# Mutating a minibinder against UPF0235 protein A2731_00670

The target is UPF0235 protein A2731_00670, from Bacteria candidate phyla.

Target sequence: MTKDILIKVTPGASRDKIIEETENYLKIKIKATPTKGRANKALIKFLAEKYKIPASQIEIIKGLTSRNKLVRIYFI

Starting binder sequence: QSIRFLEEALGLSPEETRRLLREFKRRFKRFLRRRGIDARAVSKDELFDLIFDFLFAAGGSRDYAIIAAYYANNLEELLAQ

This is the structural model for those sequences.
């Protein structure tokens, strides 16, 4: 079972937080990181904690270098 | 990511799904035209970002978010006639 979610990431926050959430769209602020790879890792960690699933069940499908992400979540 | 997956996600008949997809594509093309953007002249990464911009401009409804995610996986279909 998978779900694809559109996520807009805004860097530069003092801490991670959700700005807007609907069933299929999420707008979040992520604490700034020095590299895009670290920003993507921080996003996956945040989502793992939010959905209470292992990080291995979260994959960024599109937008690896963009603030706009398509994220696939494997719930089972 | 087939059309059947989209029909199931939307909870719509095949006919209703096709109608909503046509509406989405028409409104997306109008959105690009109003901004002076030629979809065939932009990169796939840019096109993906424009789908997000359009979704916001259209109000971010559940159905449109589902369709936007579908086309983000199937950018070639978004550009097809």
């Amino acid at each position: 079972m998978t779900k694809d979610i559109l996520i807009k990431v805004t860097p530069g926050a003092s801490r991670d937080k959700i700005i807007e959430e609907t069933e299929n769209y999420l707008k979040i602020k992520i604490k700034a990181t020095p590299t895009k790879g670290r920003a993507n890792k921080a996003l996956i960690k945040f989502l793992a904690e939010k959905y209470k699933i292992p990080a291995s069940q979260i994959e960024i499908i599109k937008g690896l270098t963009s603030r706009n992400k398509l994220v696939r979540i494997y719930f089972i | 990511q087939s059309i059947r997956f989209l029909e199931e996600a939307l909870g719509l008949s095949p006919e209703e799904t096709r109608r909503l997809l046509r509406e989405f594509k028409r409104r997306f093309k109008r959105f690009l035209r109003r901004r002076g953007i030629d979809a065939r002249a932009v990169s796939k990464d840019e096109l993906f970002d424009l789908i997000f911009d359009f979704l916001f401009a259209a109000g971010g409804s559940r159905d449109y978010a589902i369709i936007a995610a579908y086309y983000a996986n199937n950018l070639e279909e978004l550009l097809a006639q």

Nothing here is measured experimentally; the structures and binding effects are all computational predictions.

## Helices 3 and 4 against the target's strands

Step 1 mutates the binder's phenylalanine 52 to tyrosine. After this mutation, the binder is predicted to hold the target more loosely than the starting design does. Phe52, on helix 3, rests against target Leu6, Ile7 and Asn68, whereas the tyrosine variant cannot be placed on the target reliably. Tyrosine adds only a hydroxyl, so one possible explanation is that this site has neither room nor a hydrogen-bond partner for it. We keep Phe52.

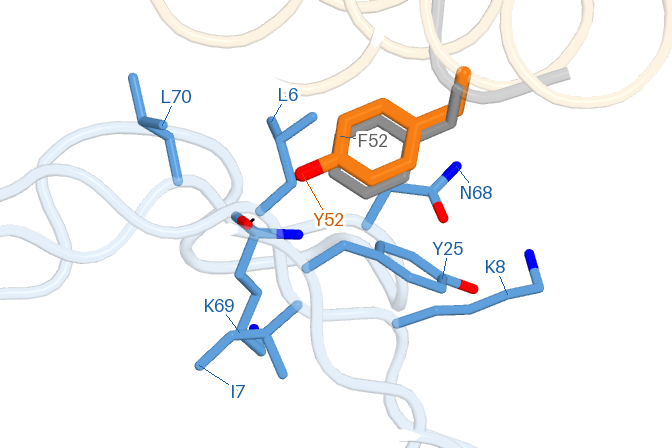
Phenylalanine 52 to tyrosine, with the old side chain in gray, the new one in orange, and target Leu6, Ile7, Lys8 and Asn68 in blue. In every panel, a dashed line is a polar contact in that particular model; the description keeps to bonds found in a majority of the models.

Step 2 changes alanine 69 to phenylalanine. With this mutation, the modelled binder appears to bind far less tightly. Ala69, on helix 4, sets its methyl group against target Leu6, and with the ring in its place no dependable bound arrangement emerges. The helix probably lies too close to the target here to admit an aromatic side chain. The starting design stands.

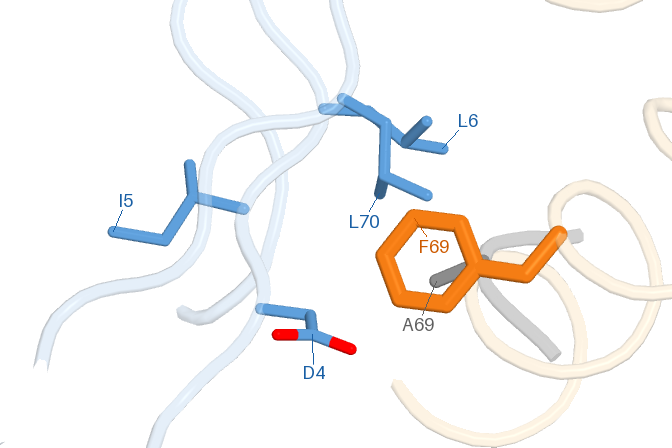
Alanine 69 to phenylalanine, beside target Asp4, Ile5, Leu6 and Leu70.

Step 3 combines glutamine 1 to asparagine, phenylalanine 48 to leucine and phenylalanine 56 to arginine. With these installed, the design is expected to prove a greatly inferior binder, and we discard it. Gln1, in a loop, has no lasting contact with the target. On helix 3, Phe48 covers target Lys62, Gly63, Asn68, Lys69 and Leu70, while Phe56 meets target Lys8 and Tyr25. The variant's placement is uncertain. Lost aromatic packing and a positive charge near target Lys8 are plausible causes, but we cannot separate them.

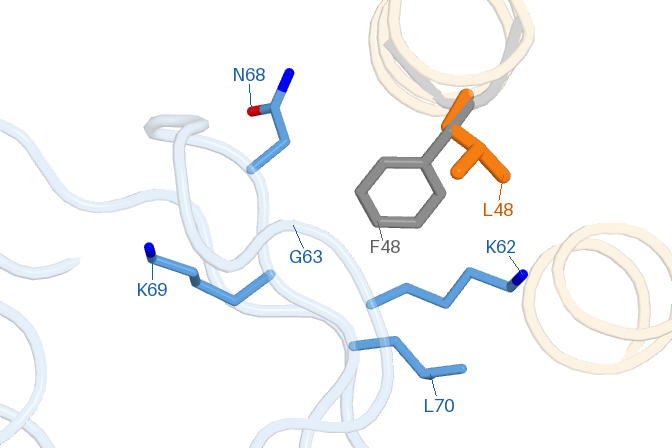
Phenylalanine 48 to leucine, laid onto the earlier design's pose, with target Lys62, Gly63, Asn68, Lys69 and Leu70.

Step 4 mutates asparagine 73 to glutamine. The predicted outcome for engagement of the target is an improvement. Asn73, on helix 4, hydrogen-bonds to target Asp4. Gln73 keeps that bond, forms another with target Arg72 and leans on target Leu70. Glutamine carries the same amide on a side chain longer by one methylene, so the gain probably comes from reach. This becomes the best design so far.

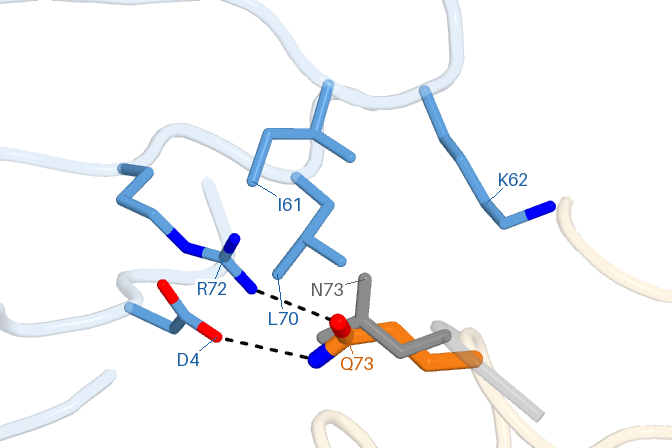
Asparagine 73 to glutamine, near target Asp4, Leu70 and Arg72.

Step 5 combines phenylalanine 48 to leucine, glycine 60 to alanine and alanine 69 to serine. After these mutations, the binder is predicted to hold on far more loosely than the best design so far. The ring at 48 is gone, and a polar hydroxyl appears where Ala69 meets target Leu6. Gly60 has no regular target partner, although alanine could restrict its loop. With no trustworthy model of the complex, blame cannot be assigned, and we drop all three.

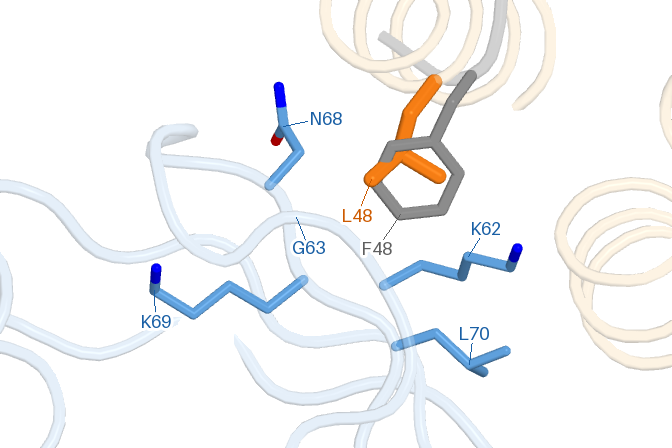
Phenylalanine 48 to leucine, among target Lys62, Gly63, Asn68, Lys69 and Leu70.

Step 6 changes phenylalanine 48 to valine alone. With this mutation, the binder appears in the prediction to bind much less tightly. Phe48 spreads from the target's Lys62 and Gly63 to its Asn68, Lys69 and Leu70, while the valine variant finds no convincing position. Valine is too short to span that surface, and this version of the binder seems to depend on having it covered. The mutation is set aside.

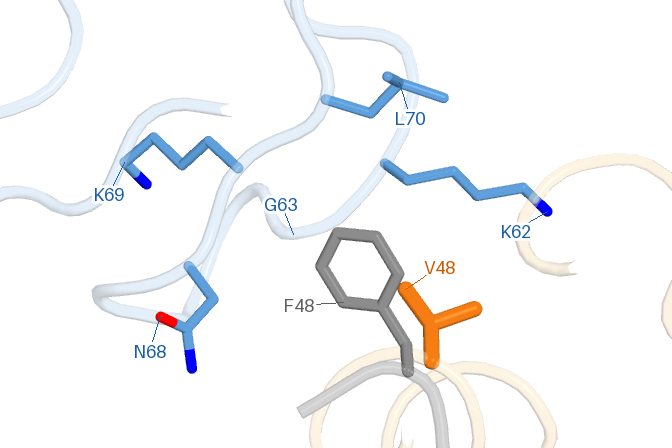
Phenylalanine 48 to valine, with target Lys62, Gly63, Asn68, Lys69 and Leu70.

## The patch around target Lys62

Step 7 mutates alanine 72 to isoleucine. With isoleucine installed, the design is expected to prove a superior binder. Ala72, on helix 4, only grazes target Lys62 and Leu70, whereas Ile72 settles against Lys62. Lysine has a long hydrocarbon stem beneath its charge, which probably suits the larger nonpolar neighbor. The gain comes even though binder Phe48 loses touch with target Leu70, and binder Phe52 with target Ile7. We carry Ile72 forward.

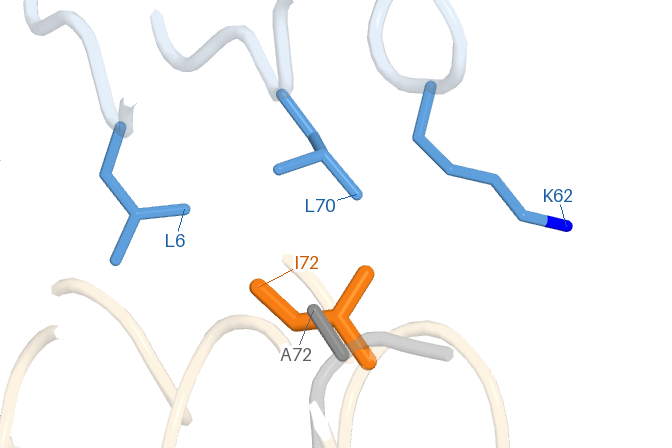
Alanine 72 to isoleucine, beside target Leu6, Lys62 and Leu70.

Step 8 combines lysine 44 to glutamate, phenylalanine 48 to valine and alanine 69 to valine. The computed outcome for engagement is an improvement, and all three enter the best design so far. On helix 3, Lys44 has no stable partner, but Glu44 lies against target Lys62 and forms a salt bridge with it. Val48 retains only target Asn68 from the ring's footprint. Val69 reaches target Leu70 as well as Leu6.

Elsewhere, binder Asp45 gains packing against target Gly63 and hydrogen bonds to the backbone of Gly63 and Thr65. Binder Phe56, Ala65 and Gln73 lose their packing with target Lys8, Asn24 and Leu70, respectively. Notice that Val48, so costly in step 6, is accepted here. The new contacts may compensate for the missing ring, though no mutation can be credited individually.

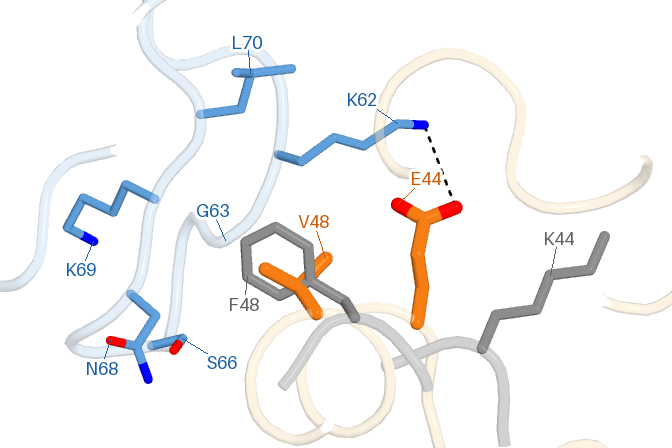
Phenylalanine 48 to valine and lysine 44 to glutamate, near target Lys62, Gly63, Ser66 and Asn68.

## Helix 4 beside target Leu6, Asn24 and Tyr25

Step 9 changes alanine 65 to isoleucine. After this mutation, the binder is predicted to grip more tightly than the best design so far. Ala65 scarcely reaches target Leu6, Asn24 and Tyr25, while Ile65 presses against Asn24 and Tyr25. Filling that gap plausibly outweighs the contact lost between binder Phe56 and target Lys27. We adopt Ile65.

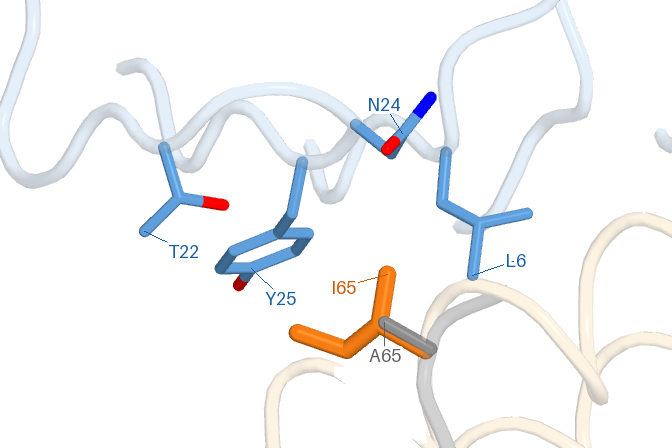
Alanine 65 to isoleucine, with target Leu6, Thr22, Asn24 and Tyr25.

Step 10 mutates alanine 68 to leucine. With this mutation, the modelled binder appears to bind far less tightly. Ala68 just brushes target Leu6, and Leu68 makes full contact with it. Binder Asp45 also gains packing against target Thr65, but binder Phe52 loses target Ile7, Lys8 and Lys69. The leucine may crowd that ring out of position, so a local gain must be weighed against its neighbors' losses. Ala68 stays.

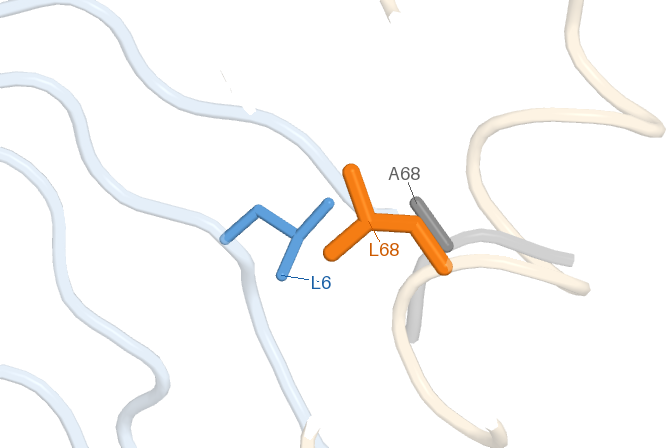
Alanine 68 to leucine, next to target Leu6.

Step 11 changes isoleucine 65 to valine. With valine installed, the design is expected to prove a roughly equivalent binder. Ile65 contacts target Asn24 and Tyr25, while Val65 contacts Asn24 and Leu6. Both side chains are branched and nonpolar, and either seems to fill the space that alanine leaves. With no clear gain, we retain Ile65.

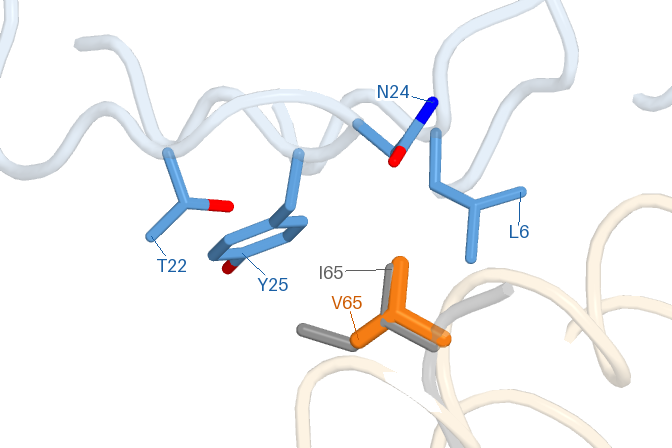
Isoleucine 65 to valine, among target Leu6, Thr22, Asn24 and Tyr25.

## The aromatic face of helix 3

Step 12 combines phenylalanine 52 to tryptophan, isoleucine 65 to alanine and glutamine 73 to asparagine. The predicted outcome for engagement is a large loss, and none is kept. Trp52 preserves the contacts with target Leu6, Ile7, Lys8 and Asn68 but trades Lys69 for Lys27, which binder Phe56 also reaches. Ala65 gives up close packing against target Asn24 and Tyr25. Asn73 still bonds to target Asp4 and adds Arg72. Two earlier favorable mutations are reversed here, so we cannot pin the loss on tryptophan.

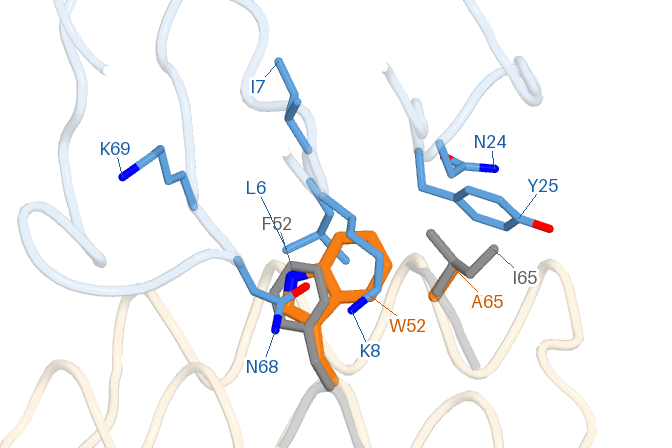
Phenylalanine 52 to tryptophan and isoleucine 65 to alanine, with target Leu6, Lys8, Asn24, Tyr25 and Asn68.

Step 13 combines phenylalanine 52 to isoleucine, phenylalanine 56 to valine and isoleucine 66 to valine. Afterward, the binder is computed to hold on much more loosely than the best design so far. Ile52 keeps only target Leu6 and Asn68, Val56 meets target Lys8 instead of Tyr25, and Val66, on helix 4, loses a faint contact with target Asn24. Binder Val48 parts from target Asn68, and binder Asp49 trades its bond to target Ser66 for one to the Asn68 backbone. Binder Asp53 gains a salt bridge to target Lys8, and binder Asp45 gains packing against target Thr65, but these apparently cannot repay the losses. We discard the set.

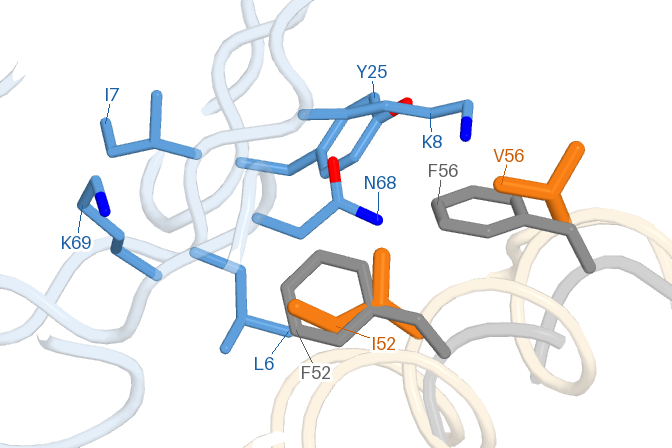
Phenylalanine 52 to isoleucine and phenylalanine 56 to valine, near target Leu6, Lys8, Tyr25 and Asn68.

Step 14 combines aspartate 45 to threonine, phenylalanine 52 to leucine and phenylalanine 56 to asparagine. With these mutations, the modelled binder appears to bind far less tightly. They replace both rings, along with the aspartate that hydrogen-bonds to the target's loop at Gly63 and Thr65. The resulting complex is too uncertain for us to read its contacts. Any of these losses could contribute, and the best design so far is unchanged.

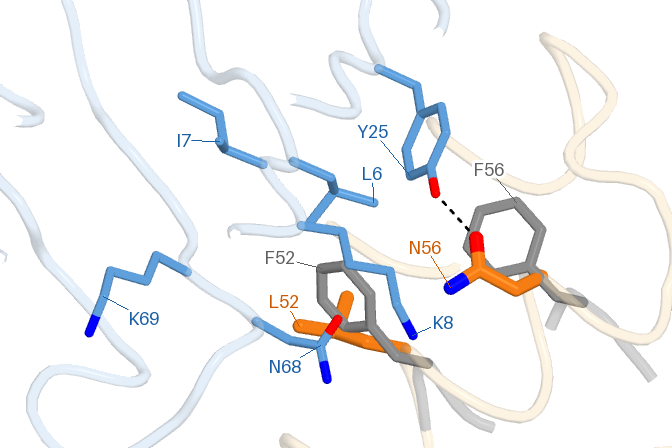
Phenylalanine 52 to leucine and phenylalanine 56 to asparagine, beside target Leu6, Lys8, Tyr25 and Asn68.

## Helices 4 and 5 near target Asp4, Lys62 and Leu70

Step 15 mutates valine 69 to histidine. With histidine installed, the design is expected to prove a far inferior binder. Val69 sits against target Leu6 and Leu70. His69 keeps these, adds target Asp4, Ile5 and Asn24, and hydrogen-bonds to the backbone of Asp4 and Asn24, while binder Phe52 loses target Lys69. These contacts do not explain so large a drop. As in step 2, a ring may be too bulky here. We keep Val69.

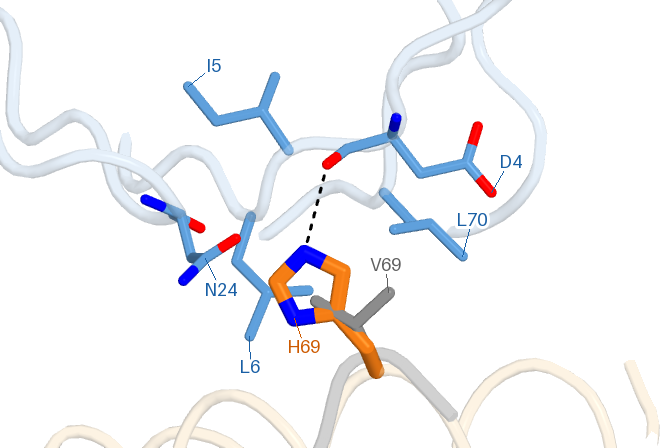
Valine 69 to histidine, among target Asp4, Ile5, Leu6, Asn24 and Leu70.

Step 16 changes glutamine 73 to lysine. The computed outcome for engagement is essentially no change. The hydrogen bond to target Asp4 becomes a salt bridge, and Lys73 also lies against target Leu70. However, its positive charge comes close to target Arg72, so attraction and repulsion may cancel. Gln73 stays.

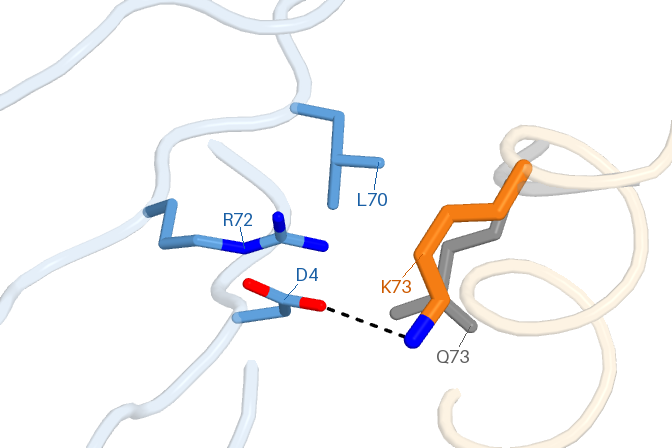
Glutamine 73 to lysine, with target Asp4, Leu70 and Arg72.

Step 17 combines phenylalanine 56 to arginine, valine 69 to proline and glutamine 81 to aspartate. After these mutations, the binder is predicted to hold on more loosely than the best design so far. Arg56 gives up target Tyr25 and approaches the like charge of target Lys27. Pro69 still meets target Leu6 and Leu70, and the terminal position 81 has no consistent contact either way. Binder Gln73 gains target Ile61, but binder Phe52 and Ile65 lose target Lys8 and Tyr25, respectively. Repulsion, lost packing and proline's tendency to distort helices could each contribute. None is carried forward.

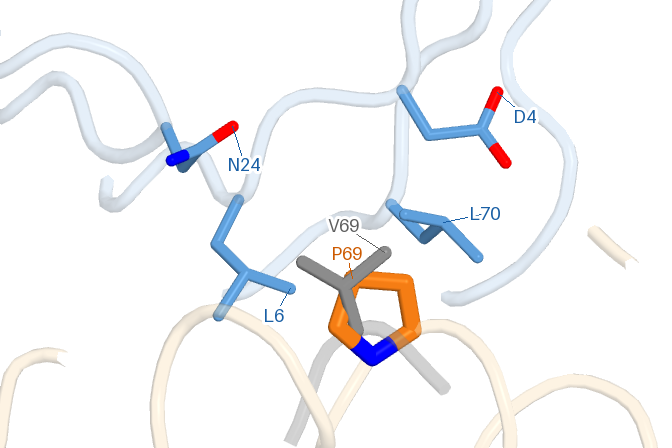
Valine 69 to proline, near target Asp4, Leu6, Asn24 and Leu70.

Step 18 mutates leucine 75 to phenylalanine. With this mutation, the modelled binder appears to bind about as tightly as before. Both side chains reach from helix 5 to target Lys62, but with the ring present, binder Glu44 no longer packs against that lysine. The extra bulk seems only to redistribute contact, so we retain Leu75.

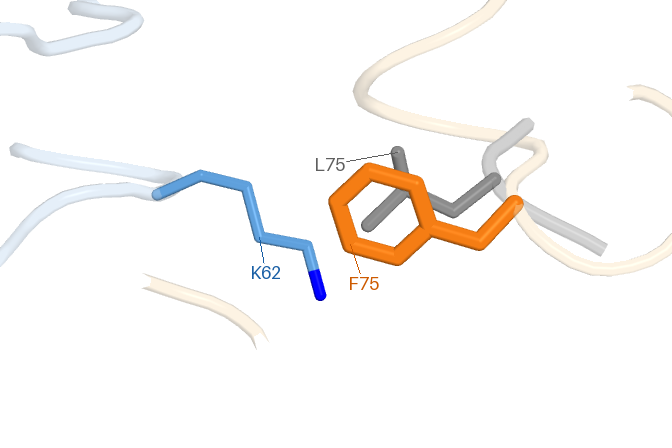
Leucine 75 to phenylalanine, beside target Lys62.

## The whole interface

The best design overall comes from step 9 and is predicted to bind far better than the start. It carries lysine 44 to glutamate, phenylalanine 48 to valine, alanine 65 to isoleucine, alanine 69 to valine, alanine 72 to isoleucine and asparagine 73 to glutamine. Its interface is modelled with confidence.

Final binder sequence: QSIRFLEEALGLSPEETRRLLREFKRRFKRFLRRRGIDARAVSEDELVDLIFDFLFAAGGSRDYIIIAVYYIQNLEELLAQ

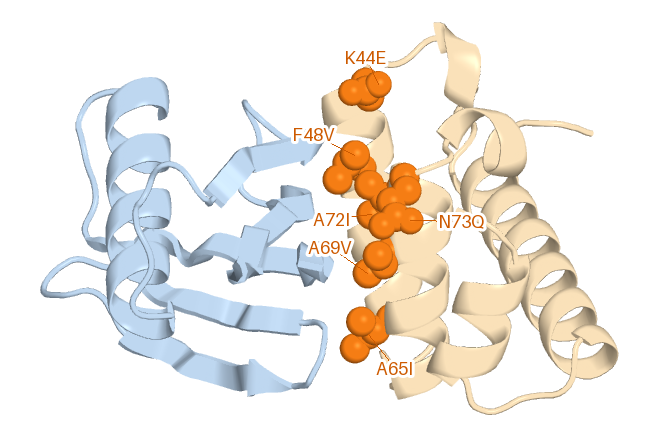
The whole final complex, with the target in pale blue, the binder in pale orange and the side chains that differ from the start as orange spheres.

On the binder's helix 3, the predictions favor phenylalanine at 52, against target Leu6, Ile7, Lys8, Asn68 and Lys69. Every variant replacing binder Phe56, which rests on target Tyr25, also fares worse, although that position is never changed alone. Acidic side chains suit the neighboring patch: Glu44 meets target Lys62, Asp45 bonds to target Gly63 and Thr65, and Asp49 bonds to target Ser66 and Asn68. A small residue at 48 is accepted only in designs that also carry Glu44, Val69 and Ile72.

On helix 4, the predictions favor branched nonpolar side chains: isoleucine or valine at 65 by target Asn24, valine at 69 on target Leu6 and Leu70, and isoleucine at 72 on target Lys62 and Leu70. Position 73 suits a long polar partner for target Asp4, either glutamine or lysine. Binder Arg62, never mutated, forms a salt bridge with target Glu23. On helix 5, leucine and phenylalanine serve about equally at 75.

The predictions argue against aromatic rings at 69, leucine at 68, tyrosine at 52, and removing helix 3's rings without compensation. They favor filling gaps moderately while leaving the binder's Phe52 seated on the target.